User: The target is a CMD domain protein from Alphaproteobacteria.

Target sequence: MKNLFETTVLYLSGLNTSSETRKAIQNRSNIFIMSDAAEDAVLRPKEFGAFDHGMRAALAARIAFQNQEDGLAHKYLEGAGNFKKVANPSYKGETKDLKSILSFMDKVAKDTRNVVAEDITALKSAHVNDADIVRLAELNSFMAYQIRLITGLRLMKGAEDERDIA

Starting minibinder: MTEEEAKKEVDKILKKALKAFIEMMKLIFELFQDFEKDNKDFWDWLDDYEEEDNENVKEIKAIARIIKGLDDDDDDFDDFDLDDFEKLLN

Modelled complex:
């Protein structure tokens, strides 16, 4: 079993020594363990549909880069395999199908309220079926969750660090 | 795919995203409450803290200000209004 502080979120937040931040984390340890379980389910499912584990890792890295979580992005980039270009937010895709997929992922990640029916139609035209659209949306939602949790932990650590220095 | 079918898929995606966001922010702020028990200055520190070009920090700060605006009752975390989040998601 993975140690609580070896979970993706806590490892990447830099939290390892702060006494008050450590207490808050230990009171809510189930959050971090369940986050890693969700990571496995979203990024490495047995039944991956149209998006294999490499593509999922690359899309996760892409979203993390877009959110200035470079450590998280580099972690996921290691699993991207042949899809490393996808992790680069400036890469828009070389085929019509991939352009539609990346446009949808970027829009959901950055501009969720502006997702429209035409975005779904474009995905269907790119041969992404209903189940795979759901998989893309779930990956996006998980990344939004994971990134904000890392951000929250960093803020707690930052506050405690400034008190300790002062 | 019909236009109506595509609109239903958009609504489904948007509702899932909003629900996940609210659940996530509740968990983060529960962590903050536990942390604040031993760090009474945390909310003021957070309000003063600036991290340029980090929309997630700005988002967390904005939500914290809304929650502090409800701060005369601890129960306000449990009854958090979705409309307050819509202002932040602009």
């Amino acid at each position: 079993m993975k140690n609580l502080f070896e979970t993706t979120v806590l490892y990447l937040s830099g939290l390892n020594t702060s006494s008050e931040t450590r207490k808050a984390i230990q009171n809510r340890s189930n959050i971090f363990i369940m986050s890693d379980a969700a990571e496995d389910a979203v990024l490495r499912p047995k039944e991956f549909g149209a998006f294999d584990h490499g593509m999922r890792a690359a899309l996760a890295a892409r979203i993390a880069f877009q959110n200035q979580e470079d450590g998280l992005a580099h972690k996921y980039l290691e699993g991207a395999g042949n899809f490393k270009k996808v992790a680069n937010p400036s890469y828009k895709g070389e085929t019509k199908d991939l352009k539609s997929i990346l446009s949808f992922m970027d829009k959901v990640a950055k501009d969720t309220r502006n997702v429209v029916a035409e975005d779904i139609t474009a995905l269907k035209s790119a041969h992404v079926n209903d189940a795979d659209i759901v998989r893309l949306a779930e990956l996006n939602s998980f990344m939004a969750y994971q990134i904000r949790l890392i951000t929250g932990l960093r803020l707690m650590k930052g506050a405690e660090d400034e008190r300790d220095i002062a | 795919m019909t236009e109506e079918e595509a609109k239903k898929e958009v609504d489904k995606i948007l509702k899932k995203a909003l629900k996940a966001f609210i659940e996530m922010m509740k968990l983060i702020f529960e962590l903050f409450q536990d942390f604040e028990k031993d760090n009474k200055d945390f909310w003021d520190w957070l309000d003063d803290y600036e991290e340029e070009d980090n929309e997630n920090v700005k988002e967390i700060k904005a939500i914290a200000r809304i929650i502090k605006g409800l701060d005369d009752d601890d129960d306000d975390f449990d009854d958090f209004d979705l409309d307050d989040f819509e202002k932040l998601l602009n």

Expert: Every structure and binding effect discussed here is a computed prediction, with no measurement behind it.

User: What do the binder changes M24Q, D53L and N90Y do?

Expert: Met24 rests against the target's Tyr145 and Arg148, Asp53 grazes its Gln68, and Asn90 makes no lasting contact. The modelled interaction gets much weaker, so the starting design remains the incumbent. The binder docks differently, with Gln24 beside target Thr112 and hydrogen-bonded to the Ser141 backbone. Losing a hydrophobic contact may contribute, though the three changes cannot be separated.

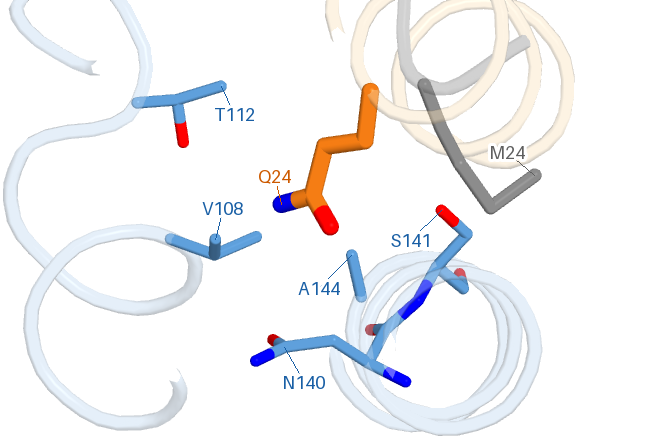
M24Q near target Thr112 and Ser141, with the old binder overlaid on the new pose, the old side chain gray, the new orange and target residues blue. The close-ups each come from a single predicted structure, whose polar contacts are dashed; the text goes by what most predictions agree on, which may be fewer bonds.

User: What about E30F, W45H and E59S?

Expert: Glu30 and Glu59 form salt bridges with target Arg28 and Arg148, while Trp45 covers target Leu155, Gly158, Ala159 and Glu162. This mutant has a far weaker modelled interaction. The pose shifts, Phe30 loses contact, and Ser59 hydrogen-bonds to Arg148. His45 only brushes Glu162, perhaps being too small to replace tryptophan.

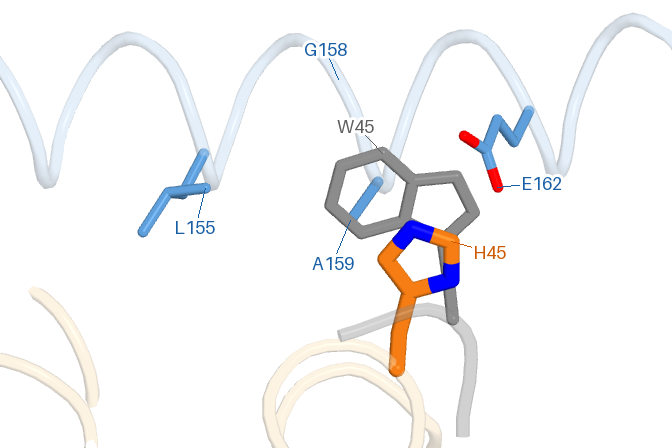
W45H beside target Leu155, Gly158, Ala159 and Glu162.

User: And V57S with I60S?

Expert: Both helix 3 residues touch target Leu155, and Ile60 also meets target Thr151. The modelled interaction weakens. Neither serine holds a contact, and the binder sits differently, suggesting that this patch needs larger, nonpolar partners.

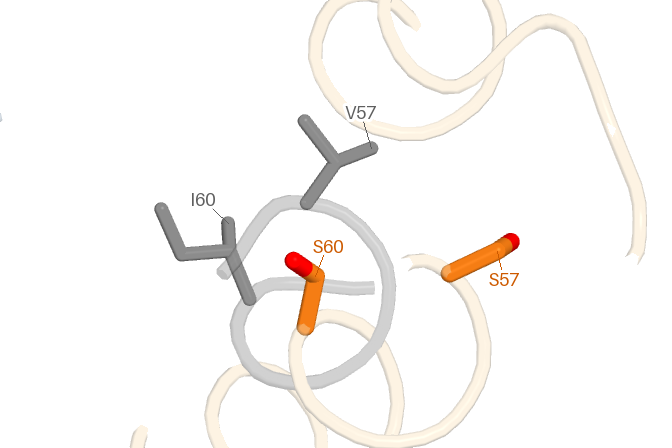
V57S and I60S, with the old binder overlaid on the new pose and no target residue near enough to draw.

User: How do F21Y, F35L and L89F fare?

Expert: Phe21 leans on target Arg148, Phe35 spans target Glu20, Thr21, Met156 and Glu160, and Leu89 skims target Arg113. The result is a much weaker modelled interaction. In a shifted pose, Tyr21 meets target Ala144, Leu35 reaches target Ala24 and Met156, and Phe89 has no stable partner. Leucine may lack the breadth of the ring it replaces.

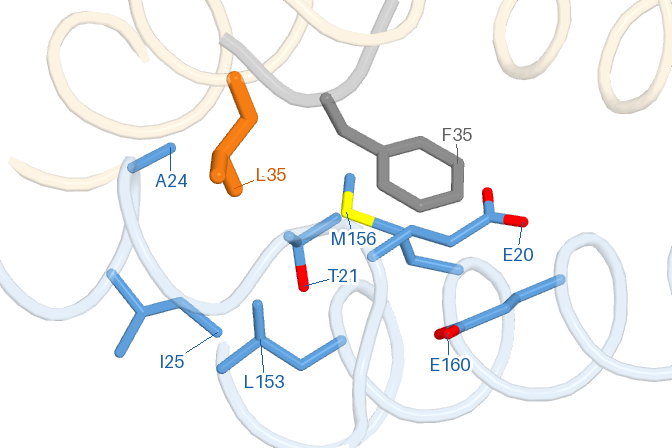
F35L among target Glu20, Thr21, Ala24, Met156 and Glu160.

User: What happens with E51F and L89S?

Expert: Glu51, in a loop, pairs with target Arg154, and Leu89 lightly touches target Arg113. The modelled interaction gets weaker. Ser89 gains a hydrogen bond to Arg113, but Phe51 finds no partner, so the lost salt bridge plausibly outweighs that gain.

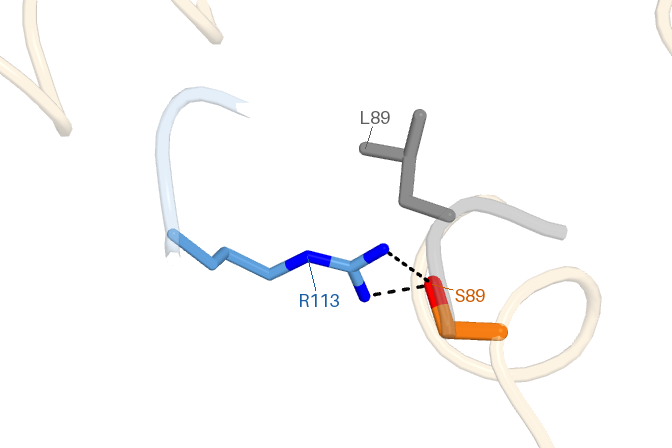
L89S beside target Arg113.

User: What of E9R, D38H and W45L?

Expert: Glu9 touches target Ile120, near Asp130. Asp38 engages target Glu20, Lys23 and Arg163, and Trp45 hydrogen-bonds to target Glu162 while covering its helix. Here the modelled interaction becomes far weaker. No reliable pose emerges, so contacts cannot explain why.

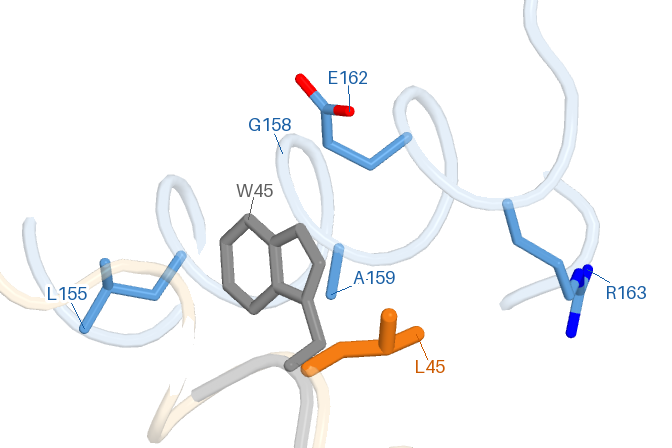
W45L with target Leu155, Ala159, Glu162 and Arg163.

User: And D34K with N39Y?

Expert: Asp34 touches target Ala24 and forms a salt bridge with Arg28, while Asn39 hydrogen-bonds to target Arg163. The modelled interaction weakens sharply. Neither replacement keeps a contact, and the binder shifts, loosening its Ala6 and Val10. Lysine facing a positively charged arginine is one likely cause.

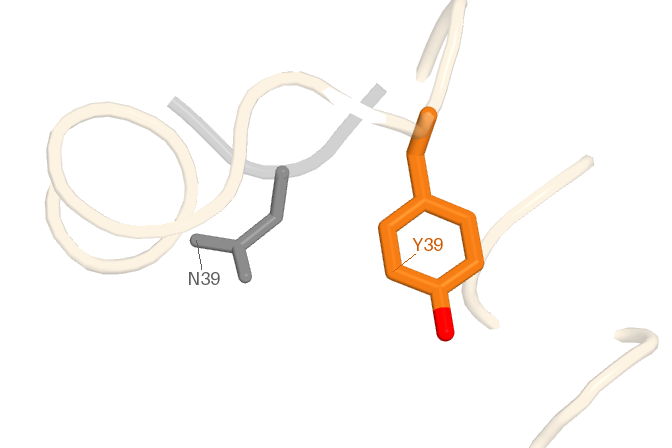
N39Y, with the old binder overlaid on the new pose and no target residue within drawing range.

User: What do K16M and E30L do?

Expert: On helix 1, Lys16 grazes target Val134 and Glu30 pairs with target Arg28. The modelled interaction gets stronger, making this mutant the incumbent. Met16 lies against target Ala137, Glu138 and Ser141, while Leu30 still touches Arg28 without the salt bridge. A flexible, uncharged methionine probably fits this surface better than lysine, although neither change appears alone. Both carry forward.

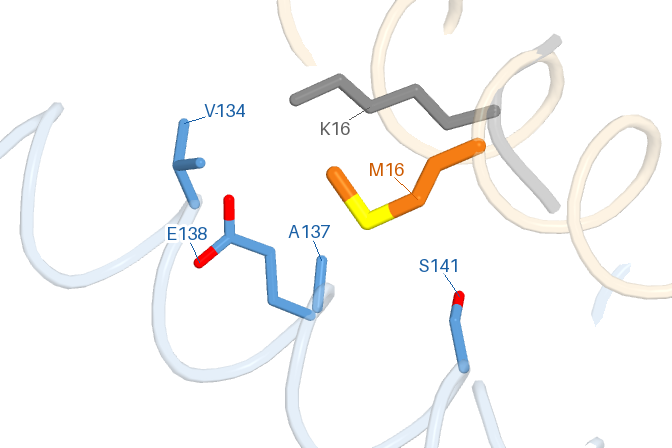
K16M beside target Val134, Ala137, Glu138 and Ser141.

User: On that background, what about V10I, M24E and E51W?

Expert: Val10 sits against target Val115, Val116 and Ile120, Met24 against target Tyr145 and Arg148, and Glu51 pairs with target Arg154. The modelled interaction is weaker than the incumbent's. Ile10 keeps the same partners, Glu24 adds a salt bridge to Arg148 and a hydrogen bond to the Tyr145 backbone, and Trp51 loses Arg154. The new bonds may not repay that loss and the cost of stripping water from Glu24.

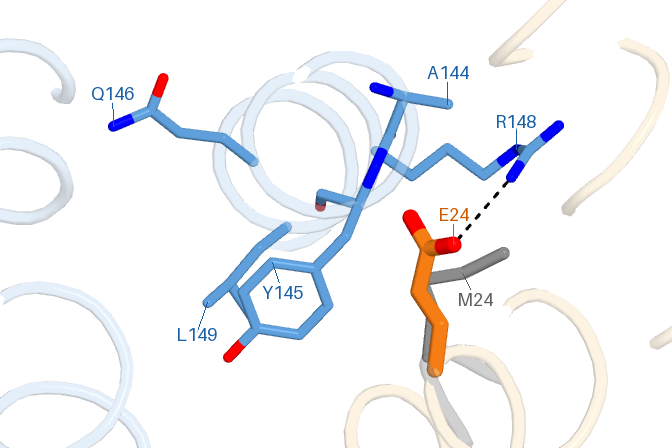
M24E near target Tyr145, Arg148 and Leu149.

User: How about E9D, F35I and D79H?

Expert: Glu9 touches target Ile120, Phe35 reaches from target Glu20 and Thr21 to Met156 and Glu160, and Asp79 has no regular partner. A far weaker modelled interaction results. Asp9 loses Ile120 yet stays near the like-charged target Asp130. Ile35 gains target Ala24 but gives up Glu20 and Glu160, and His79 remains free. Shorter reach at positions 9 and 35 could be responsible.

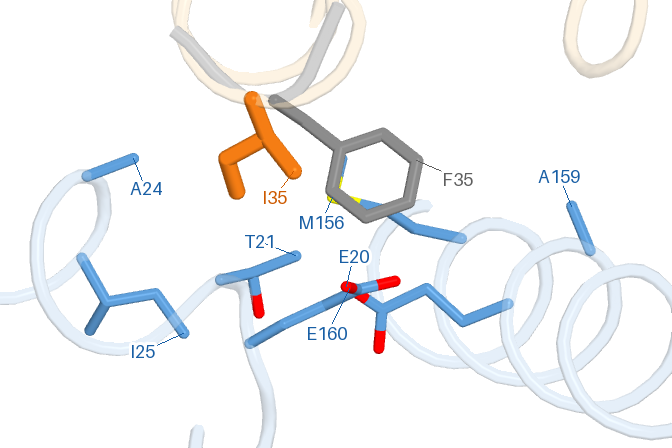
F35I among target Glu20, Thr21, Ala24, Met156 and Glu160.

User: And A17S, M24E and I28T?

Expert: Ala17 brushes target Thr112 and Ser141, while Met24 and Ile28 together cover target Tyr145, Arg148 and Leu149. The modelled interaction gets much weaker. Ser17 hydrogen-bonds to Ser141, but the pose shifts, leaving Glu24 with glancing contacts and Thr28 with none that last. The middle of helix 1 probably needs its nonpolar face.

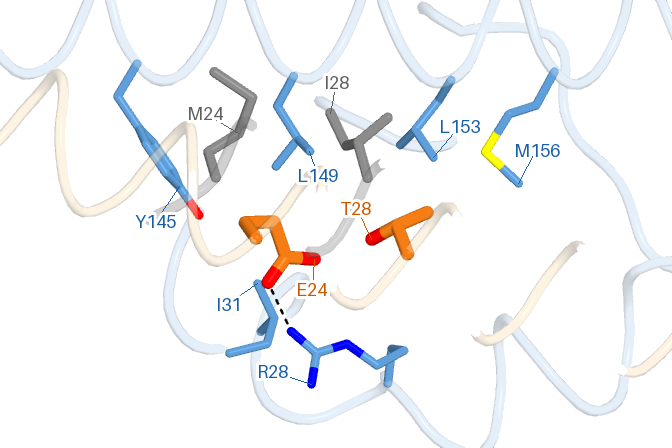
M24E and I28T near target Ile31, Tyr145 and Leu149, with the old binder overlaid on the new pose.

User: What comes of F35N with E51W?

Expert: Phe35 occupies the patch around target Thr21 and Met156, and Glu51 pairs with target Arg154. The modelled interaction weakens greatly. The binder adopts another pose, with Asn35 at target Ile120 and Trp51 at target Ala131 and Val134. Removing an aromatic anchor and a salt bridge together may undo the original arrangement.

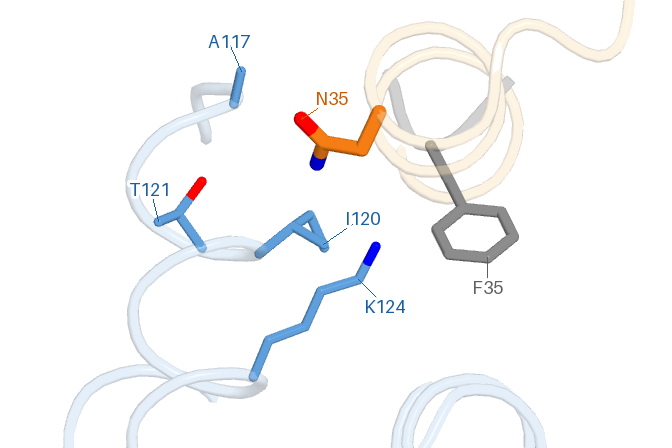
F35N near target Ala117, Ile120 and Lys124, with the old binder overlaid on the new pose.

User: What about M24E, F35L and N56D?

Expert: Met24 lies at target Tyr145 and Arg148, and Phe35 at the Met156 patch. Asn56 hydrogen-bonds to target Asn67 and touches Thr151. This mutant's modelled interaction is much weaker. Docking changes, putting Glu24 by target Thr112 and Ser141 and Leu35 by target Ala117 and Ile120, while Asp56 leaves Asn67. Poorer hydrophobic fit is again a plausible reason.

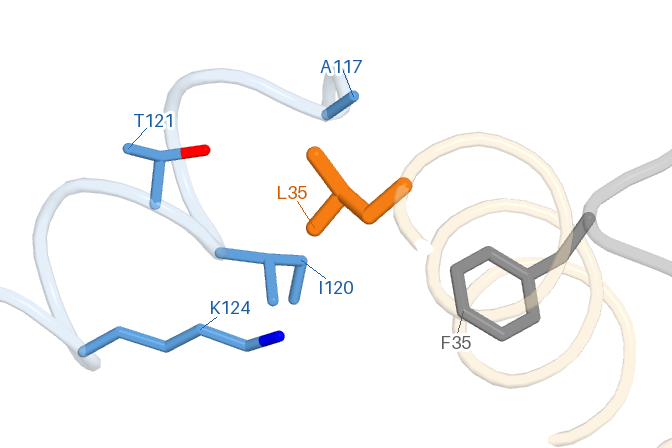
F35L near target Ala117 and Ile120, with the old binder overlaid on the new pose.

User: How do E9M, A17Q and A20G fare?

Expert: Glu9 touches target Ile120 close to the negative Asp130, Ala17 skims target Thr112 and Ser141, and Ala20 just reaches Ser141. The modelled interaction grows stronger, and all three changes join the incumbent. Met9 nestles among target Ile120, Asp130, Ile133 and Val134. Gln17 contacts target Val108, Thr112 and Ser141 and hydrogen-bonds to the Ala137 backbone, while Gly20 has no partner. Relieved repulsion and fuller packing may both help.

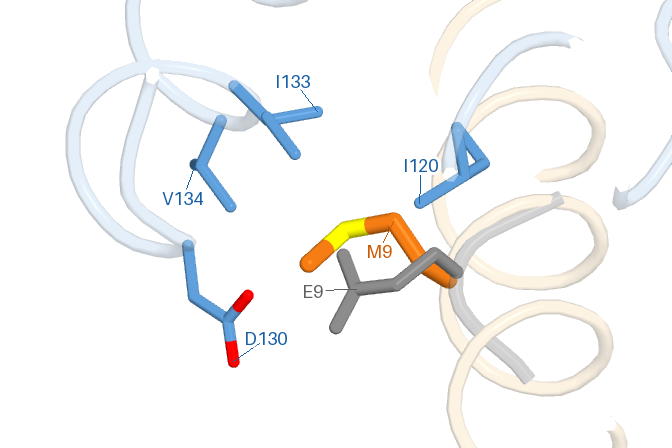
E9M among target Ile120, Asp130, Ile133 and Val134.

User: And I13V, L27P and N54E?

Expert: Ile13 meets target Phe104 and Ala137, Leu27 meets target Ile31, and Asn54 grazes target Asn67, Gln68 and Arg154. The modelled interaction gets weaker. Val13 keeps its partners and adds target Val108, Pro27 retains Ile31, and Glu54 disengages. The binder's Met16, Phe21 and Met24 lose some packing, possibly because proline distorts helix 1.

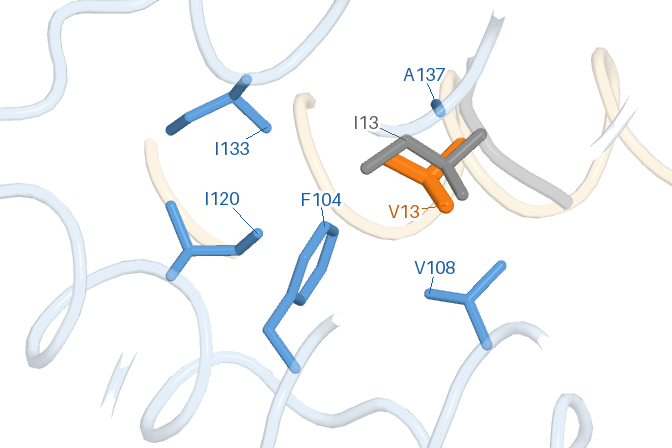
I13V beside target Phe104, Val108 and Ala137.

User: Which design comes out best overall?

Expert: The strongest modelled interaction belongs to the incumbent carrying E9M, K16M, A17Q, A20G and E30L.

Its sequence: MTEEEAKKMVDKILKMQLKGFIEMMKLIFLLFQDFEKDNKDFWDWLDDYEEEDNENVKEIKAIARIIKGLDDDDDDFDDFDLDDFEKLLN

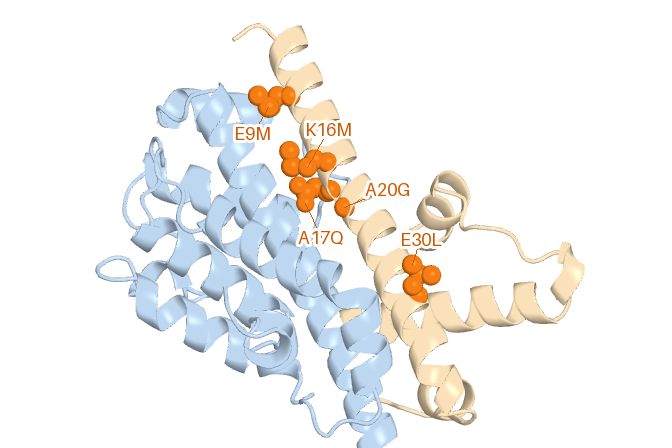
The whole final complex, with the target pale blue, the binder pale orange and side chains that differ from the start as orange spheres.

User: What does this target want from a binder?

Expert: The predictions favor a long helix with a largely nonpolar face. The binder's Met9, Val10, Ile13 and Met16 cover the region around target Ile120 and Ala137, with Gln17 adding a hydrogen bond to the backbone. Further along, they favor hydrophobic Met24 and Ile28 by target Tyr145 and Leu149, and aromatic Phe35 by target Thr21 and Met156. From the other helices, bulky Trp45 and aliphatic Val57 and Ile60 surround target Leu155.

They also favor acidic binder residues at 34, 51 and 59, facing target Arg28, Arg154 and Arg148, although the salt bridge from position 30 is dispensable. They argue against an acid at binder position 9, polar residues at 24, 28, 57 or 60, smaller side chains at 35 or 45, and proline within helix 1. Because every mutant combines changes, each of these preferences is an inference.